# What a Histidine-Rich Site Asks of a Nanobody

What would you place against a histidine that sits among other histidines, with a tryptophan, an isoleucine and a few charged residues close by? That is the problem posed by this target, a putative phosphoglycerate mutase from Bacillaceae, and the binder facing it is a nanobody.

The target's sequence: MLKLYVIRHAETEWNVQQRMQGWKDSPLTETGKKHATLLHDRLRTVPFTAVYCSPSDRTKETAQIVLGQRHVPIYFDERLREIHLGDWEGKTIAEIAQVDEQNHHHFYHSPDAYKPIIGETFLDVQRRAVAAIQHIAKNHLEGHILIVTHGMVIRTLLVYWKQQTLAQLWKNSRVYGTSVTIVSFEEGKWNIECESDISHLESELTHL

The starting nanobody: EVQLVESGGGLVQAGGSLRLSCVASGINANLNYAAWYRQPPGNERDWVATIYGEKILYADSVKGRFTVSRDNAKNTLYLQMNSLEPEDTATYYCWDILQIIWGQGTLVTVSS

The predicted pose of the binder on its target:
């Protein structure tokens, strides 16, 4: 049995500032590092045999914290990058709504109609993300695989695993920084065992 | 943990009015970028209105009849629904766009 542990990178400065990141990057916040450390503690006993990581700085730093001192092969896979947002990258939601109102509306309210001139559609992301997990399933017959990636990648995979359409992209649970989605692959079938789980954060959120 | 709770739904006759509330709670909860959706029985969720900053957009089917407002002190988003029609019958959902969190919904039934 193959198990994939799919996590979203920890909180970044641009997450706090409500700036879209896409292929650009910003540093993890101190809160993000704390959350990644809590995830490290949660996953400490999982016998990871490989890690597949988006090549972005925020995913690399998250992976480093989550793995700690473990010596596990890390493969950087471009197919795990966040959605390319083109000219939106670095802008706040407010700025985007003013200059690109129609695509901004489609992005959230009609994802199947979102078609940027520069950047990727949600289908583009889904296709490459599915190709990445299929590659992993071909090369790993069994074991525990850590995948460190981004919010839209995870959402397009959830749509795929749940046999939803991309119009349903936003119906699934919030994908928090350091959230864990666990899926198993057996007999050619994916099974979601755990979706966007943040149990390692719950005592922290309650006390704050 | 941010949570959204909708309320104010119920049974109303056509031509009537109803005000829905969406209360946000939790750390960093706010409704500066939020939307109302509705799901008619047996159908998909439809967009109703969005507030982002100072700007409010409405679906064509509700323009002039529905009004969105926000009370920052109470972390509450409102949907004032006037001149209700049977086609407005649905479960109404609040969506926090920034947090990507949905409420559990409140049922509105408009009788003819």
């Amino acid at each position: 049995m193959l198990k994939l542990y799919v996590i979203r990178h920890a909180e970044t400065e641009w997450n706090v500032q409500q700036r879209m990141q896409g292929w650009k990057d910003s540093p993890l916040t101190e809160t993000g590092k704390k959350h990644a450390t809590l995830l490290h503690d949660r996953l400490r006993t999982v016998p990871f045999t490989a890690v597949y990581c988006s090549p972005s700085d925020r995913t690399k730093e998250t992976a480093q914290i989550v793995l700690g001192q473990r010596h596990v092969p890390i493969y950087f896979d471009e197919r795990l990058r966040e959605i390319h947002l083109g000219d939106w990258e670095g802008k706040t939601i407010a700025e985007i709504a003013q200059v690109d109102e129609q695509n901004h509306h489609h992005f959230y309210h009609s994802p199947d109609a979102y078609k940027p001139i520069i950047g990727e559609t949600f289908l583009d992301v889904q296709r490459r993300a599915v190709a990445a997990i299929q590659h992993i399933a071909k090369n790993h017959l069994e074991g525990h695989i850590l995948i460190v990636t981004h919010g839209m990648v995870i959402r397009t995979l959830l749509v795929y695993w749940k046999q939803q359409t991309l119009a349903q992209l936003w119906k699934n649970s919030r994908v928090y920084g350091t959230s864990v989605t666990i899926v198993s692959f057996e007999e050619g079938k994916w099974n979601i065992e755990c979706e966007s789980d943040i149990s390692h954060l719950e005592s922290e959120l309650t006390h704050l | 943990e941010v949570q959204l709770v909708e309320s104010g739904g119920g049974l109303v006759q056509a031509g009537g009015s109803l005000r829905l509330s969406c209360v946000a709670s939790g750390i960093n909860a706010n409704l500066n970028y939020a939307a109302w959706y509705r799901q008619p029985p047996g159908n998909e969720r439809d967009w109703v209105a969005t507030i982002y900053g100072e700007k409010i957009l409405y679906a064509d089917s509700v323009k002039g009849r529905f009004t969105v407002s926000r009370d920052n002190a109470k972390n509450t988003l409102y949907l004032q629904m006037n001149s209700l029609e049977p086609e407005d019958t649905a479960t109404y959902y609040c969506w926090d766009i920034l947090q990507i969190i949905w409420g559990q919904g409140t049922l509105v039934t408009v009788s003819s």

Which histidine is it? It is the target's H109. In the starting model the binder's Y37 and T50 both hydrogen-bond to it, while W47 and W95 pack against it. Around it lie the target's H104, H105 and Y108, with E101 and I93 on one side and W170 and R174 on the other. Binder residues are numbered sequentially along the chain shown, not by an antibody scheme.

How far can the answers be trusted? Structures and outcomes alike are computed: a binding call reflects how good the modelled interface looks, and no experiment stands behind it. Each mutant below is compared with the baseline, the best design so far.

## Y52D/Q99I/I100Y

Three replacements arrive together. In the baseline, Y52 in CDR2 packs on the target's A97 and H104 and hydrogen-bonds to E101. In CDR3, Q99 hydrogen-bonds to R174 through both backbone and side chain, and I100 packs on W170. Does the Y52D/Q99I/I100Y variant represent an improvement in binding to the target?

No, a regression, and a large one by prediction. The baseline stays. The model finds no placement it can trust for the new side chains, so there are no new contacts to read. D52 would bring a negative charge towards the acidic E101, which probably hurts, but this mutant cannot divide the blame among its three replacements.

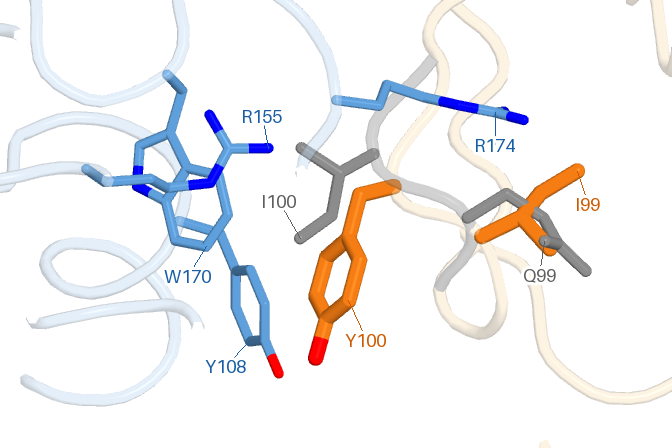
Close-up of Q99I and I100Y with the target's Y108, R155, W170 and R174; the old side chains are gray, the new ones orange and the target's residues blue. Only one of the repeated predictions is pictured each time, with dashes for its possible hydrogen bonds; the description keeps to bonds found in a majority of the models.

## Y52H

Here Y52 changes alone, giving up the same packing on the target's A97 and H104 and the same hydrogen bond to E101. Does Y52H improve binding, or is it a liability?

It's a liability, with a large predicted loss, and Y52 is kept. H52 has no dependable position in the model. Histidine is aromatic too, but it is smaller than tyrosine and lacks the hydroxyl, so it likely cannot replace both the packing and the polar contact.

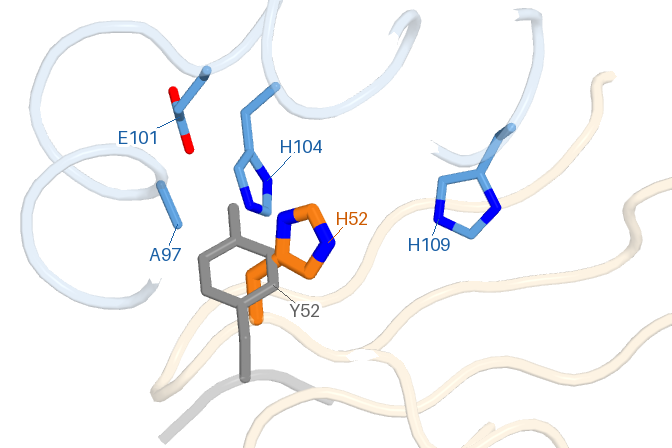
Close-up of Y52H with the target's A97, E101, H104 and H109.

## Y33F/L98N/Q99T

Y33 in CDR1 packs on the target's I93 and A94. L98 in CDR3 packs on Q18 and I93, and its neighbor Q99 holds R174 by backbone and side chain. Could you give me your best estimate of whether Y33F/L98N/Q99T strengthens, weakens or preserves binding to the target?

Strengthens, by this estimate, and plainly so; all three replacements join the baseline. F33 now packs on I93, H104 and Y108. N98 makes only loose contact with Q18 and I93, and T99 keeps just the backbone hydrogen bond to R174. A ring without a hydroxyl may suit the apolar I93, but two of the three positions lose contact, so the contacts do not fully explain the gain, and no single replacement can claim it.

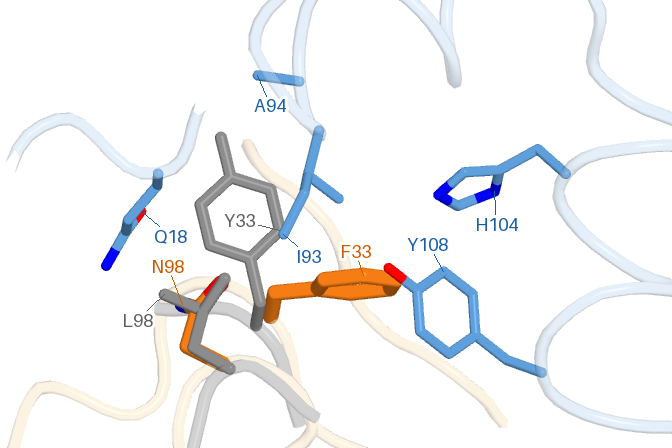
Close-up of Y33F and L98N with the target's Q18, I93, A94, H104 and Y108.

## F33L

F33 now packs on the target's I93, H104 and Y108. The replacement trades its aromatic ring for a smaller, branched apolar side chain. Can F33L be regarded as beneficial for engagement of the target?

No, it is inconsequential: predicted binding is about the same, and F33 stays in the baseline. L33 still packs on I93 and H104 but loses Y108. Both side chains are apolar, which is probably what matters most next to I93.

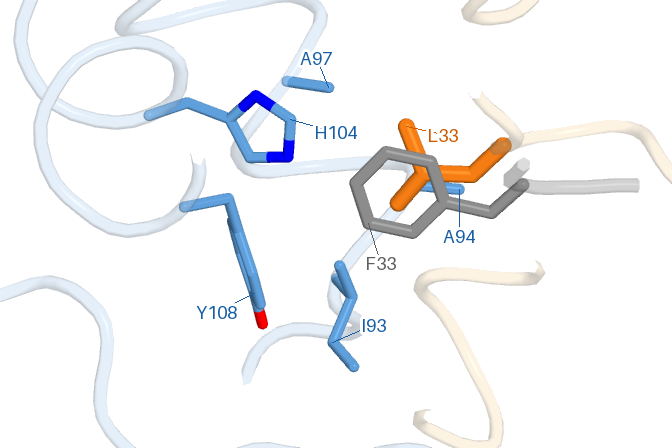
Close-up of F33L with the target's I93, A94, A97, H104 and Y108.

## I97M/N98P

Two neighbors in CDR3 change. I97 packs on the target's Y108, and N98 rests only loosely against Q18 and I93. We are trying to decide which designs to keep, so may I ask whether the I97M/N98P variant of the binder should bind the target worse than the baseline?

No, it should bind better, by a plain margin in the prediction, and both replacements are carried forward. M97 reaches I93 as well as Y108, and P98 packs firmly on Q18 and I93. Elsewhere, the binder's E1 gains packing on L208, while Y52 lets go of A97 and takes up H105, with both packing and a hydrogen bond. More apolar surface against I93 is a likely reason, though the pair cannot be separated.

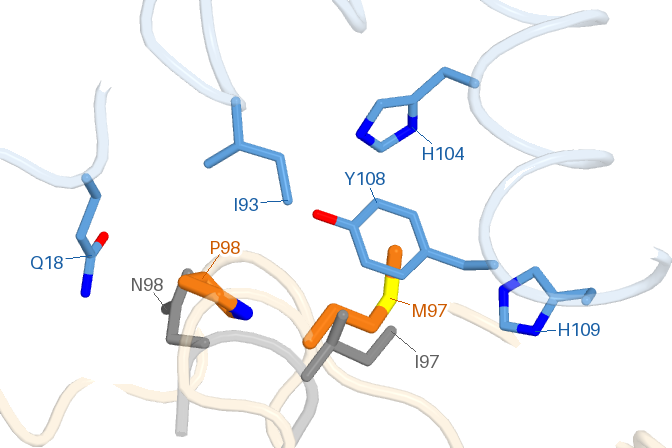
Close-up of I97M and N98P with the target's Q18, I93, H104, Y108 and H109.

## Y52W/L57F

In the current baseline, Y52 packs on the target's H104 and H105 and hydrogen-bonds to H105. L57, also in CDR2, lightly touches E101 and H105. Does the Y52W/L57F variant represent an improvement in binding to the target?

No, a regression, again predicted to be large, so neither replacement is kept. The model cannot place W52 or F57 with confidence. Tryptophan keeps an aromatic surface but is bulkier than tyrosine and has no hydroxyl, which may be the trouble; F57 could share the blame.

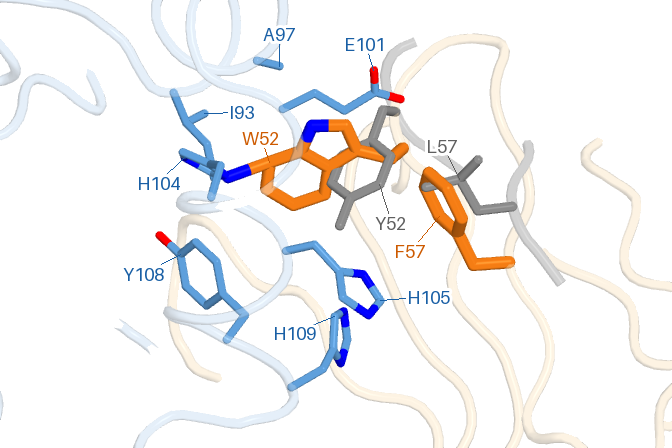
Close-up of Y52W and L57F with the target's I93, A97, E101, H104, H105, Y108 and H109.

## A35V/T50R/K55A

A35 in CDR1 lies lightly against the target's H109. T50 in CDR2 packs on H109 and hydrogen-bonds to it. K55, also in CDR2, packs on E101 and forms a salt bridge with it. Does A35V/T50R/K55A improve binding, or is it a liability?

It's a liability, with a large predicted loss, and the baseline is unchanged. No reliable arrangement emerges for the three new residues. Alanine has no charge with which to answer E101, so K55A certainly gives up the salt bridge, but the share owed to each replacement remains unknown.

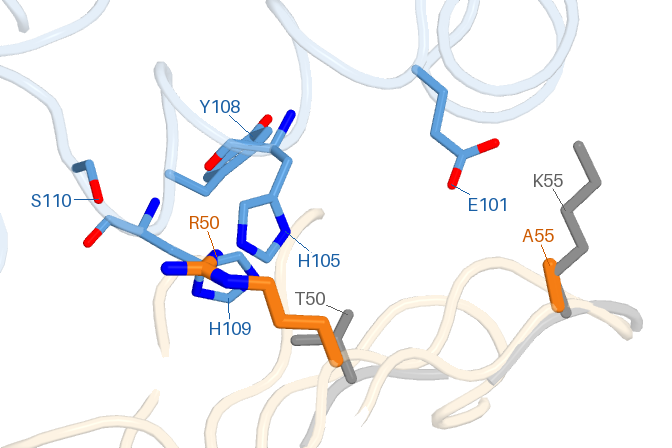
Close-up of T50R and K55A, with the variant laid onto the earlier design's pose, and the target's E101, H105, Y108, H109 and S110.

## F33L/A35G/L57E

F33 packs on the target's I93 and A94 in the current baseline. A35 grazes H109, and L57 grazes E101 and H105. Could you give me your best estimate of whether F33L/A35G/L57E strengthens, weakens or preserves binding to the target?

Weakens, by this estimate, and by a lot; none of the three is adopted. The new side chains have no pose worth trusting. F33L alone looks neutral in an earlier baseline, so suspicion leans towards the other two, and E57 would add a negative charge near E101. That remains an inference, since neither is tested alone.

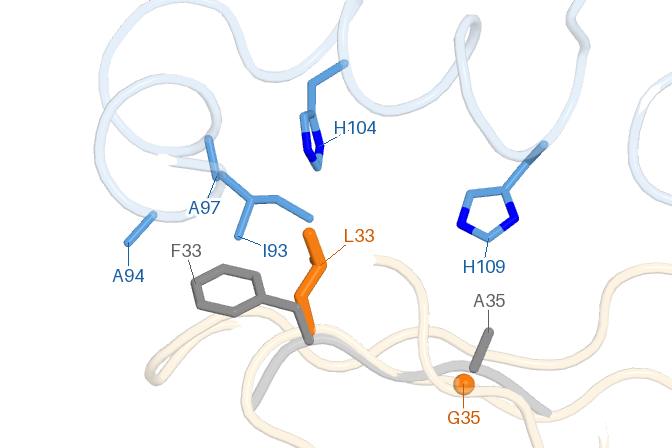
Close-up of F33L and A35G, with the variant laid onto the earlier design's pose, and the target's I93, A94, A97, H104 and H109.

## N28R/W95L/T99I

N28 in CDR1 brushes the target's V16. W95 in CDR3 packs on Y108, H109 and W170. T99 gives R174 a backbone hydrogen bond. Can N28R/W95L/T99I be regarded as beneficial for engagement of the target?

No, it is detrimental, and strongly so in the prediction; the baseline holds. L95 keeps no lasting contact with the target. R28 still only brushes V16, while I99 retains the backbone hydrogen bond and adds packing on R174. I100 gains Y108, and E1 loses L208. The loss of W95's broad aromatic surface is the most visible damage and a likely cause, though not an isolated one.

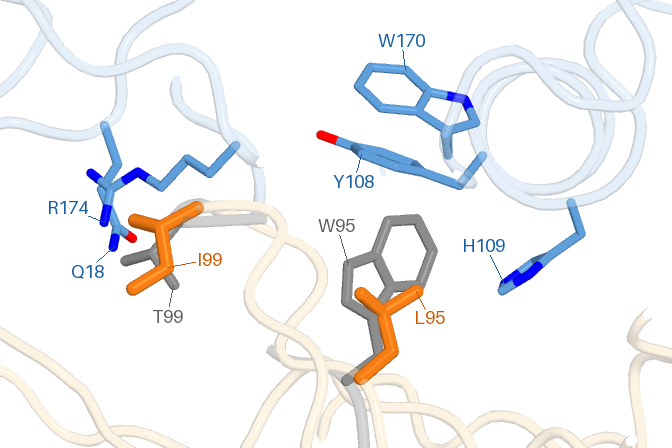
Close-up of W95L and T99I with the target's Q18, Y108, H109, W170 and R174.

## F33K/M97V

F33 packs on the target's I93 and A94, and M97 packs on I93 and Y108. One replacement introduces a positive charge, the other a shorter apolar side chain. We are trying to decide which designs to keep, so may I ask whether the F33K/M97V variant of the binder should bind the target worse than the baseline?

Yes, much worse than the baseline, according to the model, so F33 and M97 both remain. Neither new side chain settles into a credible position. A charged lysine is probably a poor match for the apolar I93 and A94, but this pair alone cannot show whether V97 also does harm.

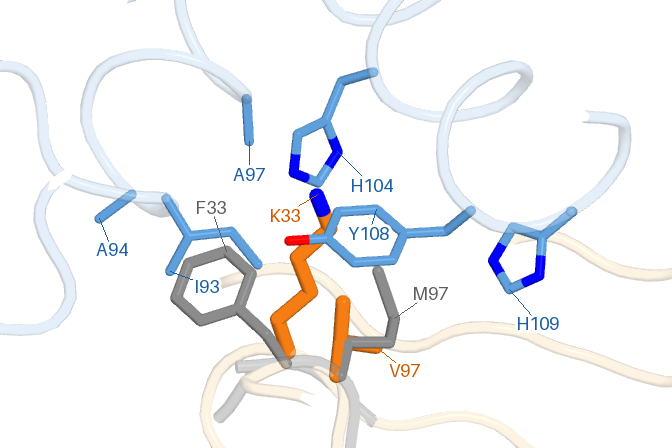
Close-up of F33K and M97V, with the variant laid onto the earlier design's pose, and the target's I93, A94, A97, H104, Y108 and H109.

## Y52Q

Y52 packs on the target's H104 and H105 and hydrogen-bonds to H105. Glutamine is polar but has no ring. Does the Y52Q variant represent an improvement in binding to the target?

No, a regression, plain rather than large in the prediction, and Y52 stays. Q52 makes only faint contact with E101 and H104. M97 picks up H109, but E1 loses L208. Polarity without an aromatic ring is likely too little to hold the histidines here.

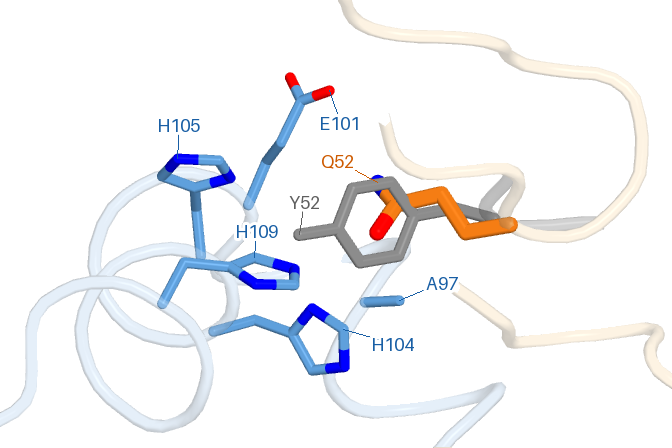
Close-up of Y52Q with the target's A97, E101, H104, H105 and H109.

## P98D/I100L

P98 packs on the target's Q18 and I93, and I100 packs on W170. Does P98D/I100L improve binding, or is it a liability?

It's a liability, with a large predicted loss, and both old residues are retained. The model commits to no position for D98 or L100. Aspartate would set a charge beside the apolar I93, a plausible reason for the drop, but the effect of I100L is not separated from it.

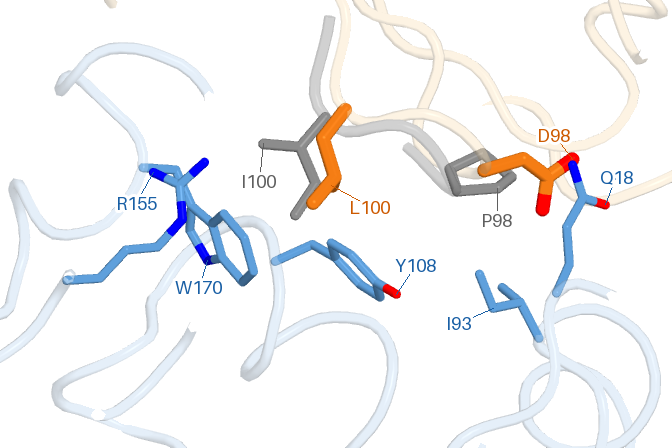
Close-up of P98D and I100L with the target's Q18, I93, Y108, R155 and W170.

## F33K

This mutant makes the lysine replacement by itself, at the position where F33 packs on the target's I93 and A94. Could you give me your best estimate of whether F33K strengthens, weakens or preserves binding to the target?

Weakens, by this estimate, and heavily; F33 stays. K33 has no trustworthy placement. Since the replacement stands alone, the predicted loss belongs to it, and the likely reason is a charge set against an apolar patch.

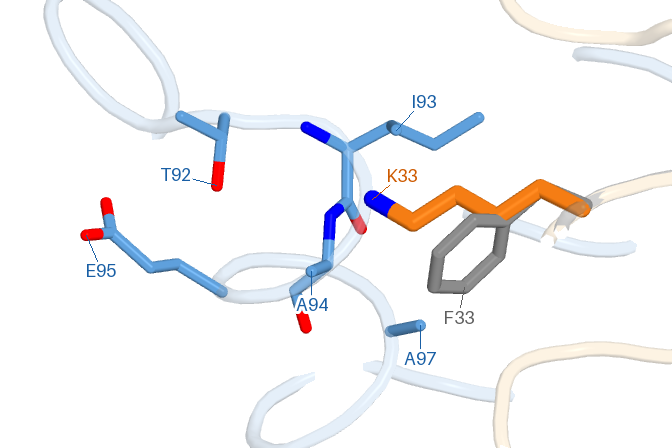
Close-up of F33K, with the variant laid onto the earlier design's pose, and the target's T92, I93, A94, E95 and A97.

## N28S/I101L

N28 brushes the target's V16, and I101 at the end of CDR3 packs on R174. Can N28S/I101L be regarded as beneficial for engagement of the target?

No, it is inconsequential: the prediction is about level, and the baseline does not change. S28 gains a backbone hydrogen bond to Q18, while L101 touches R174 and Y176 only lightly. A small gain and a small loss may cancel, though the two are not tested separately.

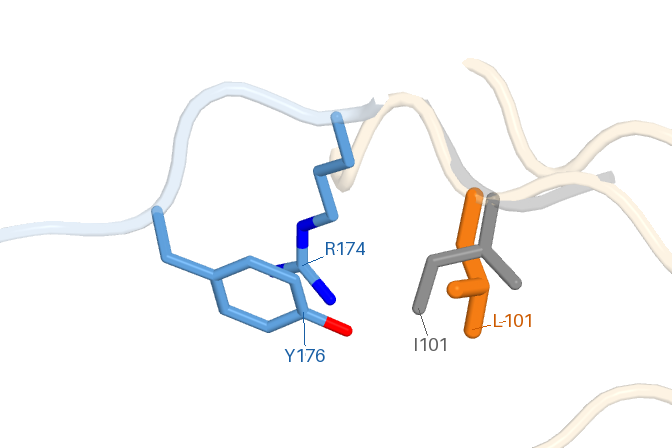
Close-up of I101L with the target's R174 and Y176.

## I100Q

I100 packs on the target's W170. Glutamine replaces its apolar side chain with a polar one. We are trying to decide which designs to keep, so may I ask whether the I100Q variant of the binder should bind the target worse than the baseline?

No, it should bind better, and by a large predicted margin, so Q100 is carried forward. It still packs on W170 and adds a hydrogen bond to R155. A polar side chain that can answer R155 without giving up W170 is the likely reason.

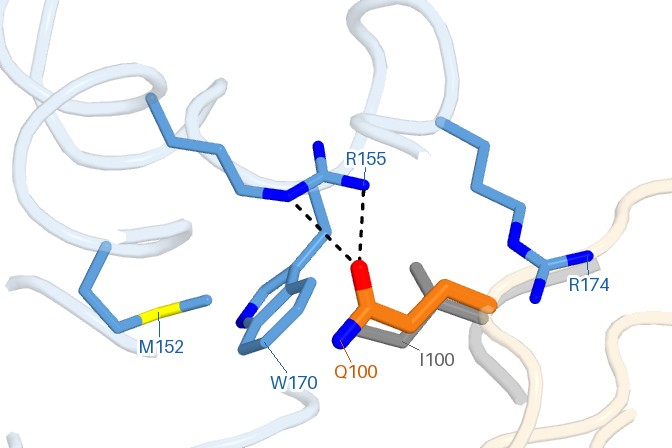
Close-up of I100Q with the target's M152, R155, W170 and R174.

## The design that comes out on top

Which design is best overall? It is the last one, which carries Y33F, I97M, L98P, Q99T and I100Q relative to the start. It is predicted to bind far better than the starting nanobody, and its modelled interface is confident.

The final nanobody: EVQLVESGGGLVQAGGSLRLSCVASGINANLNFAAWYRQPPGNERDWVATIYGEKILYADSVKGRFTVSRDNAKNTLYLQMNSLEPEDTATYYCWDMPTQIWGQGTLVTVSS

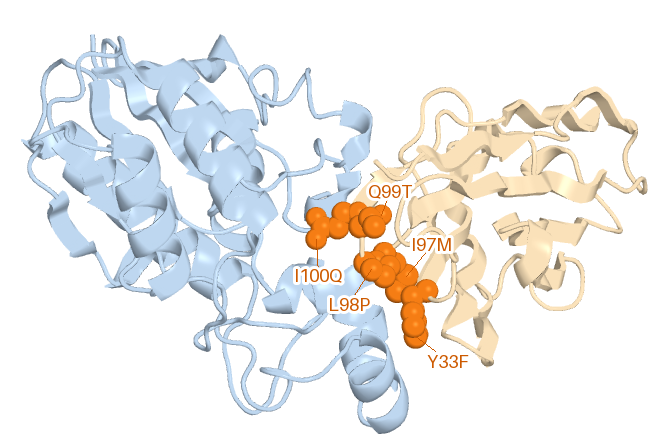
The whole final complex, with the target pale blue, the binder pale orange and the side chains that differ from the start shown as orange spheres.

## What this target wants from a binder

Which positions carry the interface? Around the target's H109, the final model relies on Y37 and T50 for hydrogen bonds and packing, and on W47 and W95 for aromatic surface. Y37 and W47 are never varied, so their value is read from contacts alone. T50R and W95L appear only in mutants that fare far worse, always with other replacements.

What does each position need? At 52, the predictions favor tyrosine: histidine and glutamine each lose alone, and aspartate and tryptophan lose in company. An aromatic ring with a hydroxyl seems to suit H104 and H105. At 33, they favor an apolar side chain against I93; phenylalanine and leucine score alike when compared directly, while lysine fails alone. At 97 and 98, methionine and proline do well as a pair beside I93 and Y108. At 100, glutamine is the clearest single gain, pairing with R155 while resting on W170. At 55, lysine matches the acidic E101, and at 99 a backbone hydrogen bond to R174 is enough in the best design.

What should be avoided? The predictions speak clearly against a positive charge facing I93 and against replacing Y52. They speak more tentatively against acidic residues near E101 or I93, and against losing W95 or K55, because those changes always come with others.